# Fitting a minibinder to a Xenorhabdus bacteriophage protein

One isoleucine stands out in this site on a bacteriophage protein from Xenorhabdus: it sits on a strand, with several side chains of a 65-residue helical minibinder gathered around it. All structures and outcomes here are computed predictions, untested by experiment.

Target sequence: MGSVDGIYISKDHTLTITDSVDKLATFSGSFISNNLLTGGVHYDQISGQYRFAADAQAWPAQISFFAILAPIPPASRKHVIADYWNGIRTADGSIIMSGVRTYTTDEGIYDIYTFEKVIFTLTPTEA

Starting binder sequence: SEFDFTEEQLEELFKNPKELGRLLKKMLRFIHKLPPYSPEAMETAKKMQDIMQKYKEWQEREAAQ

The two are predicted to dock like this:
Amino acid sequence: MGSVDGIYISKDHTLTITDSVDKLATFSGSFISNNLLTGGVHYDQISGQYRFAADAQAWPAQISFFAILAPIPPASRKHVIADYWNGIRTADGSIIMSGVRTYTTDEGIYDIYTFEKVIFTLTPTEA
Amino acid sequence: SEFDFTEEQLEELFKNPKELGRLLKKMLRFIHKLPPYSPEAMETAKKMQDIMQKYKEWQEREAAQ
């Protein structure tokens, strides 16, 4: 049962959850982030997990995903950007998550950026 | 471009959340047809984010009455 599927949108981030499988507590999807401090990212394939507080979808769920974007083999650039996000999907369908992004720059500098309590709103659906 | 809306058009969409949901899915499908990191994909994602922010603000105004 795909109970967490949907498009979840915050000011700078779009999380799309597809193919959630309640029996396995796993999901697939994508994540787009337009955050200017780290640069934009587009993870077109992510995977994650969730766990309802009880056996009912009306309860909040822990939710997390990990994503990595390895550079396409270009002539001139090496970027590795990775995200780990962890939070809660509330019973009303909102997701509140914090995240950590590790990235490199063209100058070879590594840095870590954190995102605190980002609120993702579930988009309207027909159902 | 294709996903540019006036404030009047957005308010009509906000009054019909099923149509807003269809629009957002259409925009997401458009993004998924583009190369990753393409300027068009990132710009369209920003438009989706802006539309949803405006929708939340509209909902709050409506609820305050």
């Amino acid at each position: 049962m795909g109970s967490v599927d949907g498009i979840y949108i915050s000011k700078d981030h779009t999380l799309t959850i597809t193919d959630s499988v309640d029996k396995l507590a796993t999901f697939s999807g994508s994540f787009i982030s337009n955050n200017l401090l780290t640069g934009g990212v587009h993870y077109d394939q992510i995977s994650g997990q969730y766990r309802f507080a009880a056996d009912a979808q009306a309860w909040p769920a822990q939710i997390s995903f990990f994503a990595i974007l390895a550079p396409i083999p270009p002539a001139s650039r090496k970027h590795v950007i990775a995200d780990y996000w962890n939070g809660i999907r509330t019973a009303d369908g909102s997701i509140i998550m914090s995240g950590v992004r590790t990235y490199t720059t063209d100058e070879g500098i590594y840095d870590i950026y954190t995102f605190e309590k980002v609120i993702f709103t579930l988009t309207p659906t027909e159902a | 471009s294709e996903f540019d809306f006036t404030e009047e058009q957005l308010e009509e969409l906000f009054k019909n959340p099923k149509e807003l949901g269809r629009l957002l899915k259409k925009m997401l499908r458009f993004i998924h047809k583009l190369p990753p990191y393409s300027p068009e994909a990132m710009e369209t994602a920003k438009k989706m984010q802006d539309i949803m922010q405006k929708y939340k603000e509209w909902q709050e105004r409506e609820a305050a009455q």

That isoleucine is target Ile9, met by Met48, Gln49 and Met52 of binder helix 3. Binder helix 2 runs from target Pro124 and Glu126 toward target Ser30 and Ile32, and the loop between these helices reaches target Val41 and Leu69. Below, residues belong to the binder unless marked as the target's.

## Around target Pro124 and Glu126

Assuming the binder acquires Arg22 to Gly, the complex is predicted to be about as stable as before. Arg22, on helix 2, lies against target Glu126 and forms a salt bridge with it, whereas glycine only grazes it. Met42 gains contact with target Val41. The salt bridge seems dispensable, but the swap brings no advantage and is not kept.

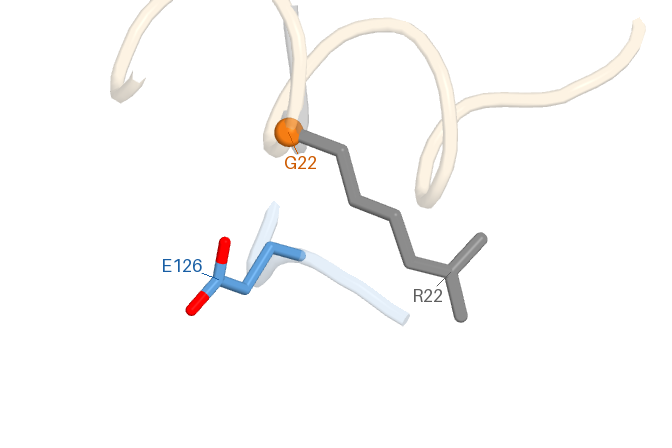
Arg22 to Gly beside target Glu126, with the old side chain gray, the new residue orange and target residues blue. Throughout, dashed lines are the polar contacts of just the one model drawn; the description keeps to bonds found in a majority of the models.

If the binder takes on Arg22 to Lys and Tyr55 to Ala, its predicted engagement is severely impaired. The variant has no reliable placement on the target. Alanine lacks the ring that Tyr55, on helix 3, rests against target Pro124. Since position 22 tolerates glycine, losing that ring is the likelier cause, though it is not tested alone.

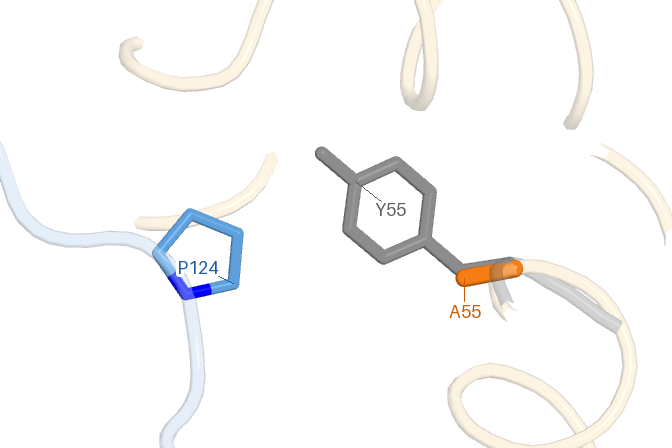
Tyr55 to Ala near target Pro124, with the variant laid onto the earlier design's pose.

## The hydrophobic patch at target Ile7 and Ile9

I'd call Lys25 to Phe a predicted loser for binding the target. Both side chains, on helix 2, merely brush target Ile7, so the ring finds no new packing. The salt bridge from Arg22 to target Glu126 disappears, but that loss is harmless in the first variant, so the contacts leave this result unexplained.

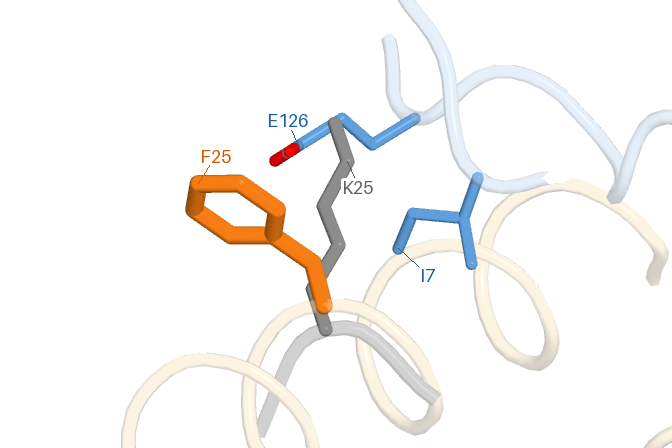
Lys25 to Phe with target Ile7 and Glu126.

Met52 to Phe is expected to make a tighter binder than the starting design. The ring keeps methionine's contacts with target Ile9, Thr121 and Thr123, while giving up target Pro124. Met42 gains target Val41 and Met48 gains target Thr14, although Gln49 loses its hydrogen bond to the backbone of target Asp12. A rigid ring may seat helix 3 better than flexible methionine does. This becomes the best design so far.

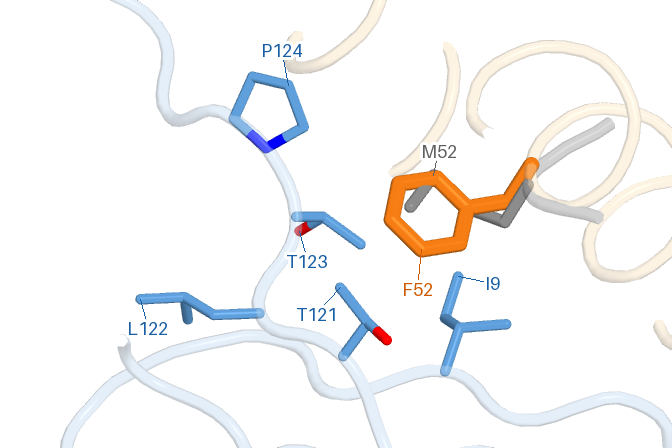
Met52 to Phe among target Ile9, Thr121, Thr123 and Pro124.

With Leu24 to Phe and Gln59 to Lys included, the binder is predicted to outbind the best design so far. Phe24, on helix 2, touches target Ile9 and Thr123 just as leucine does, and neither residue at 59, on helix 3, makes lasting contact. The gains lie farther off: the backbones of Ile31 and Leu34 hydrogen-bond to target His42, and His32 settles against target Asp44. The larger ring may adjust how helix 2 lies, but credit cannot be divided. Both swaps carry forward.

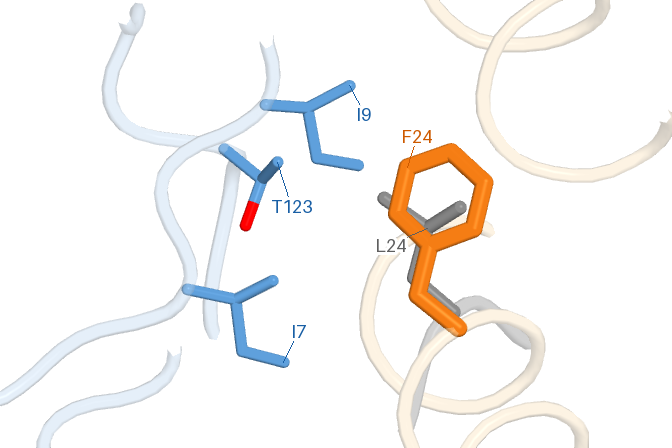
Leu24 to Phe with target Ile7, Ile9 and Thr123.

## The strands bearing target Thr14 and Ile32

Under His32 to Tyr and Ala45 to Ile, modelled binding is far worse. His32, on helix 2, hydrogen-bonds to target Ser30 and Asp44, and both it and Ala45, on helix 3, touch target Ile32. The variant's position is too uncertain to read new contacts. Larger side chains may crowd this spot, or tyrosine may fail to match histidine's bonding geometry.

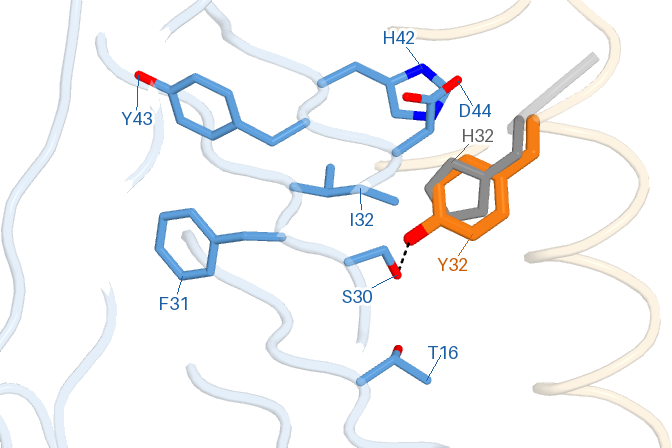
His32 to Tyr near target Ser30, Ile32, His42 and Asp44.

Assuming the binder acquires Met48 to Gly, the computed complex is much less stable. Methionine covers target Ile9 and Thr14, while glycine holds on to neither. Despite some gains by Met42 and Gln49, the backbone bonds from Ile31, Leu34 and Pro35 to target His42 vanish. Glycine probably leaves a cavity and loosens helix 3, with effects that reach the loop.

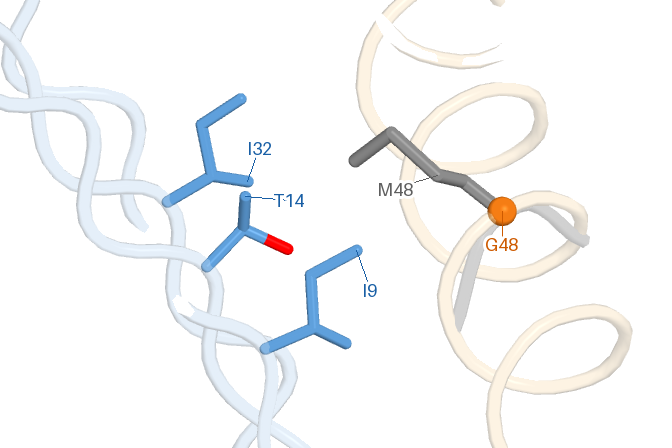
Met48 to Gly with target Ile9, Thr14 and Ile32.

If the binder takes on Leu20 to Phe, Leu28 to Tyr and Leu34 to Met, engagement is expected to suffer greatly. On helix 2, Leu20 skims target Pro124 and Leu28 rests on target Ile7; in the loop, Leu34 bonds to target His42 through its backbone. No trustworthy bound arrangement emerges afterward. The added rings may be too bulky, but no single swap can be blamed.

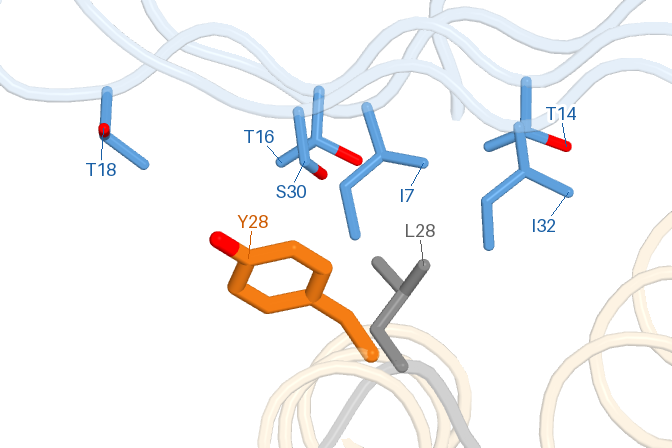
Leu28 to Tyr near target Ile7, Thr14, Thr16 and Ile32.

I'd call Lys18 to Phe, Leu28 to Phe and Gln49 to Leu a heavy predicted loser. Beforehand, Lys18 on helix 2 touches target Glu126, Leu28 meets target Ile7, and Gln49 hydrogen-bonds to target Thr14 and Asn34. The new contacts cannot be established, but leucine's side chain cannot make those bonds. A ring at 28 again accompanies a steep drop, which suggests limited room there without proving it.

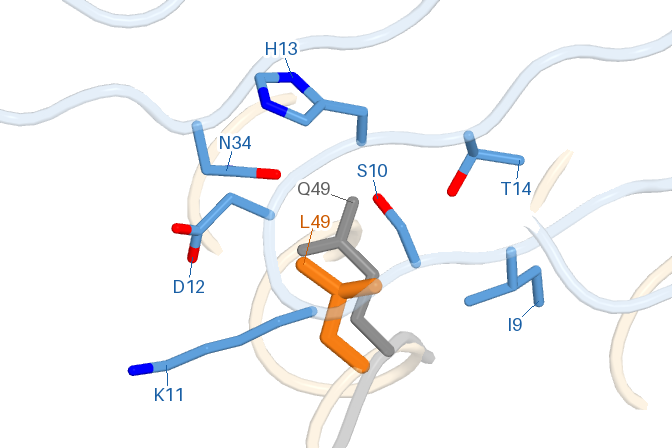
Gln49 to Leu near target Ile9, Thr14 and Asn34, with the variant laid onto the earlier design's pose.

Leu34 to Lys with Phe52 to Val is predicted to make a far looser binder, with no dependable position on the target. Valine is probably too short to span target Ile9, Thr121 and Thr123 as the ring does, and its branching suits helices poorly. Lysine could keep the backbone bond to target His42, but its charge may disturb the loop.

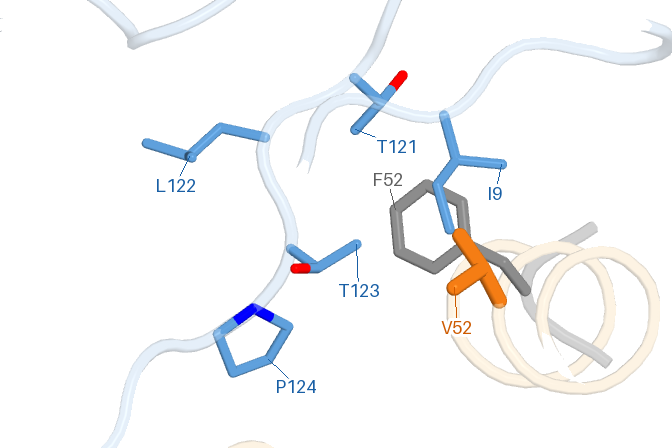
Phe52 to Val among target Ile9, Thr121 and Thr123.

As long as Ala45 to His and Met48 to Trp are included, the binder is expected to fall far short of the best design so far. Ala45 fits against target Ile32, and Met48, a helical turn away, against target Ile9 and Thr14. The variant cannot be placed with confidence. Enlarging both neighbours plausibly overfills the space between helix and strands.

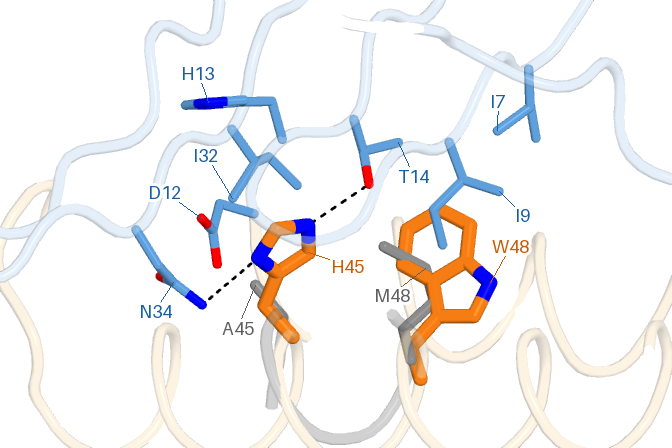
Ala45 to His and Met48 to Trp near target Ile9, Thr14 and Ile32.

Under Phe24 to Leu, Gln49 to Arg and Phe52 to Met, predicted binding is much worse. Leu24 keeps target Thr123 but loses target Ile9, while Met52 retains the ring's partners. Arg49 trades glutamine's bonds to target Thr14 and Asn34 for one to the backbone of target Lys11. New packing appears elsewhere, yet Ile31 loses target His42. Undoing both phenylalanines and rearranging the polar contacts may each contribute.

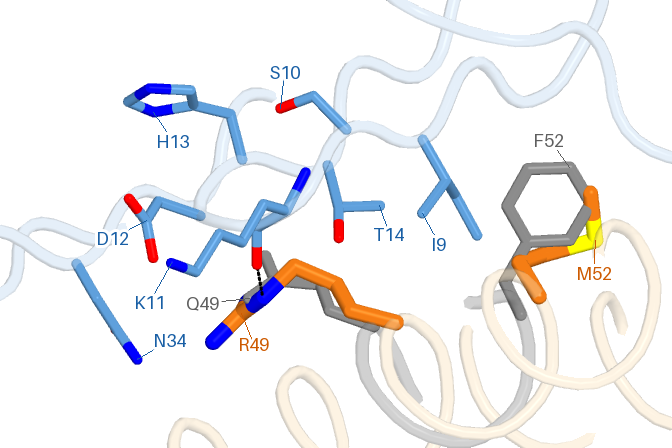
Gln49 to Arg and Phe52 to Met with target Ile9, Lys11, Thr14 and Asn34.

## Helix 2 beside target Pro124

Assuming the binder acquires Gly21 to Val, Glu57 to Ala and Glu60 to Ala, the modelled complex is more stable. Valine sits against target Pro124, which glycine hardly reaches. Positions 57 and 60, on helix 3, make no persistent target contact before or after. Lys56 gains a hydrogen bond to target Thr121, while Met48 loses target Ile9. Filling the gap beside the proline may help, as may alanine's preference for helices. All three swaps join the best design so far.

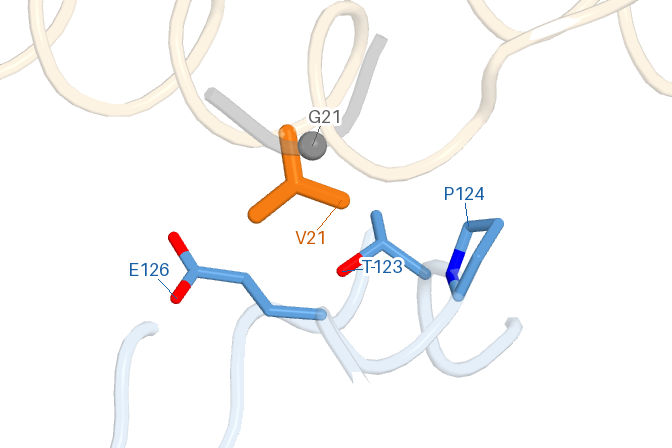
Gly21 to Val with target Thr123, Pro124 and Glu126.

If the binder takes on Val21 to Ser, Tyr37 to Ile and Phe52 to Met, predicted engagement is impaired. Serine exchanges packing against target Pro124 for a bond to its backbone and contact with target Thr125. In the loop, Tyr37 nestles against target Val41, Leu69 and Ile81, whereas isoleucine makes only glancing contacts. Met52 keeps the same partners, but fares worse than phenylalanine in the earlier direct comparison. Losing either ring could explain the decline.

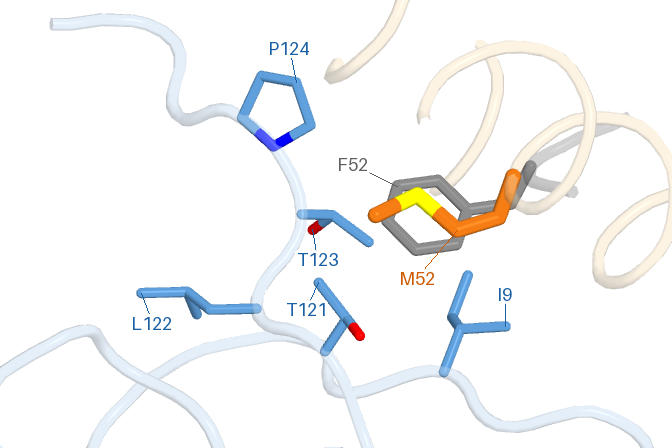
Phe52 to Met among target Ile9, Thr121 and Thr123.

## Polar contacts at target His42 and Asn34

I'd call Pro36 to Phe a loser for predicted binding. Phenylalanine keeps this loop position's backbone bond with target His42 and contact with target Leu69, and adds packing against target Val41 and His42. His32 gains contacts too. However, Tyr37 loses target Val41 and Ile81, and Lys56 loses its bond to target Thr121. Proline's rigidity may serve to position the neighbouring tyrosine.

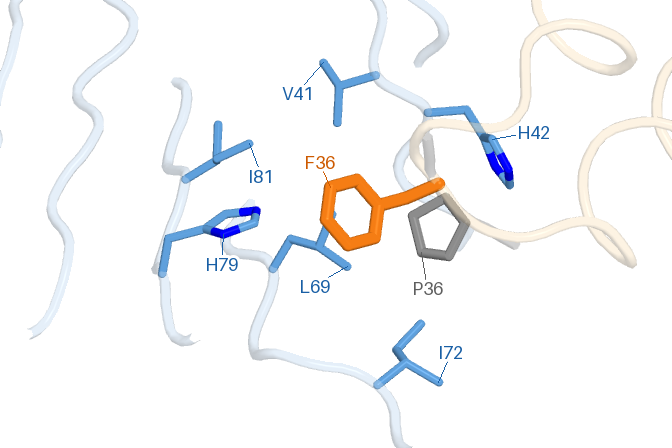
Pro36 to Phe near target Val41, His42, Leu69 and Ile81.

Gln49 to Arg with Gln53 to Thr is expected to make a looser binder. Arginine again bonds to the backbone of target Lys11 in place of target Thr14 and Asn34. Along helix 3, Thr53 loses glutamine's faint contact with target Ser10 and Lys11, and Lys56 loses its bond to target Thr121. Gains elsewhere, including a bond from Tyr37 to target His79, apparently do not compensate.

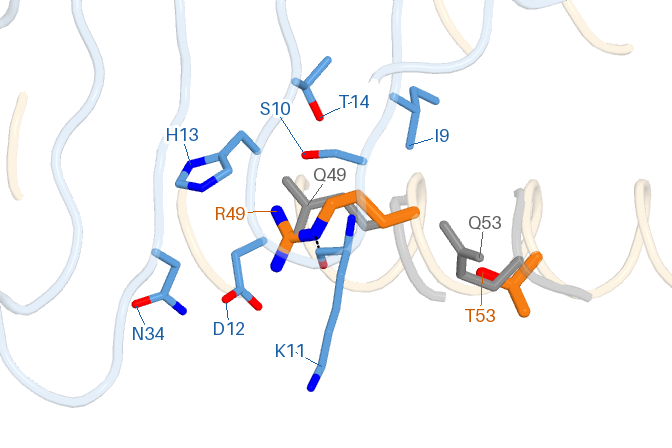
Gln49 to Arg and Gln53 to Thr with target Ser10, Lys11, Thr14 and Asn34.

With Arg22 to Lys, Leu34 to Gln and Pro36 to His included, the binder is predicted to trail the best design so far by a wide margin. Neither residue at 22 holds the target, positions 34 and 36 keep their backbone bonds to target His42, and His36 even adds a bond to its backbone. Lys18 loses target Glu126 and Tyr37 loses target Ile81. These shifts hardly explain so large a drop, though a less rigid loop might.

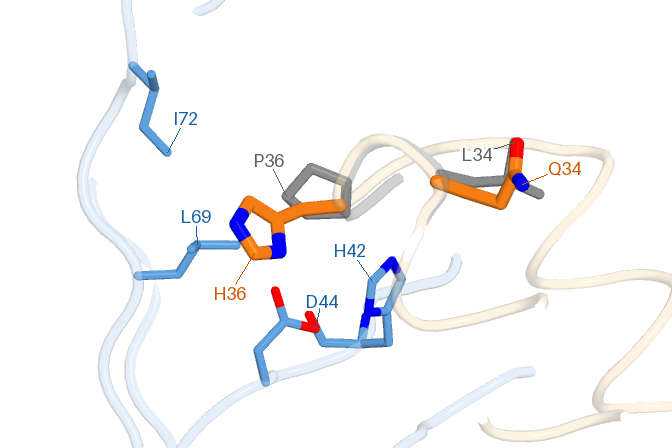
Pro36 to His and Leu34 to Gln near target His42, Asp44 and Leu69.

## The whole interface

The best design overall carries Gly21 to Val, Leu24 to Phe, Met52 to Phe, Glu57 to Ala, Gln59 to Lys and Glu60 to Ala. It is predicted to bind far better than the start, with a confidently modelled interface.

Final binder sequence: SEFDFTEEQLEELFKNPKELVRLFKKMLRFIHKLPPYSPEAMETAKKMQDIFQKYKAWKAREAAQ

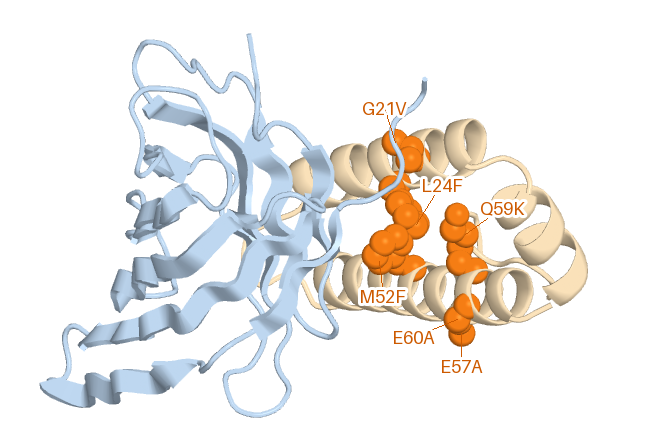
The final complex, with the target pale blue, the binder pale orange and side chains that differ from the start as orange spheres.

The predictions favor hydrophobic cover over target Ile9 and Thr123 from Phe52 and Phe24, with only the benefit of Phe52 shown in isolation. They also favor a long nonpolar side chain at 48, against target Thr14, and proline at 36, in a loop whose backbone bonds to target His42.

Combined swaps give more tentative support to Val21 and Tyr55 against target Pro124, leucine at 28 against target Ile7, a small residue at 45 beside target Ile32, and the Tyr37 ring against target Val41, Leu69 and Ile81. The favored polar partners are Gln49 for target Thr14 and Asn34, and His32 for target Ser30.

The predictions argue against glycine at 48, phenylalanine at 25 and replacing Pro36. With less certainty, they also discourage extra bulk at 28, 32, 45 or 48, leucine or arginine at 49, and removing the rings at 37, 52 or 55.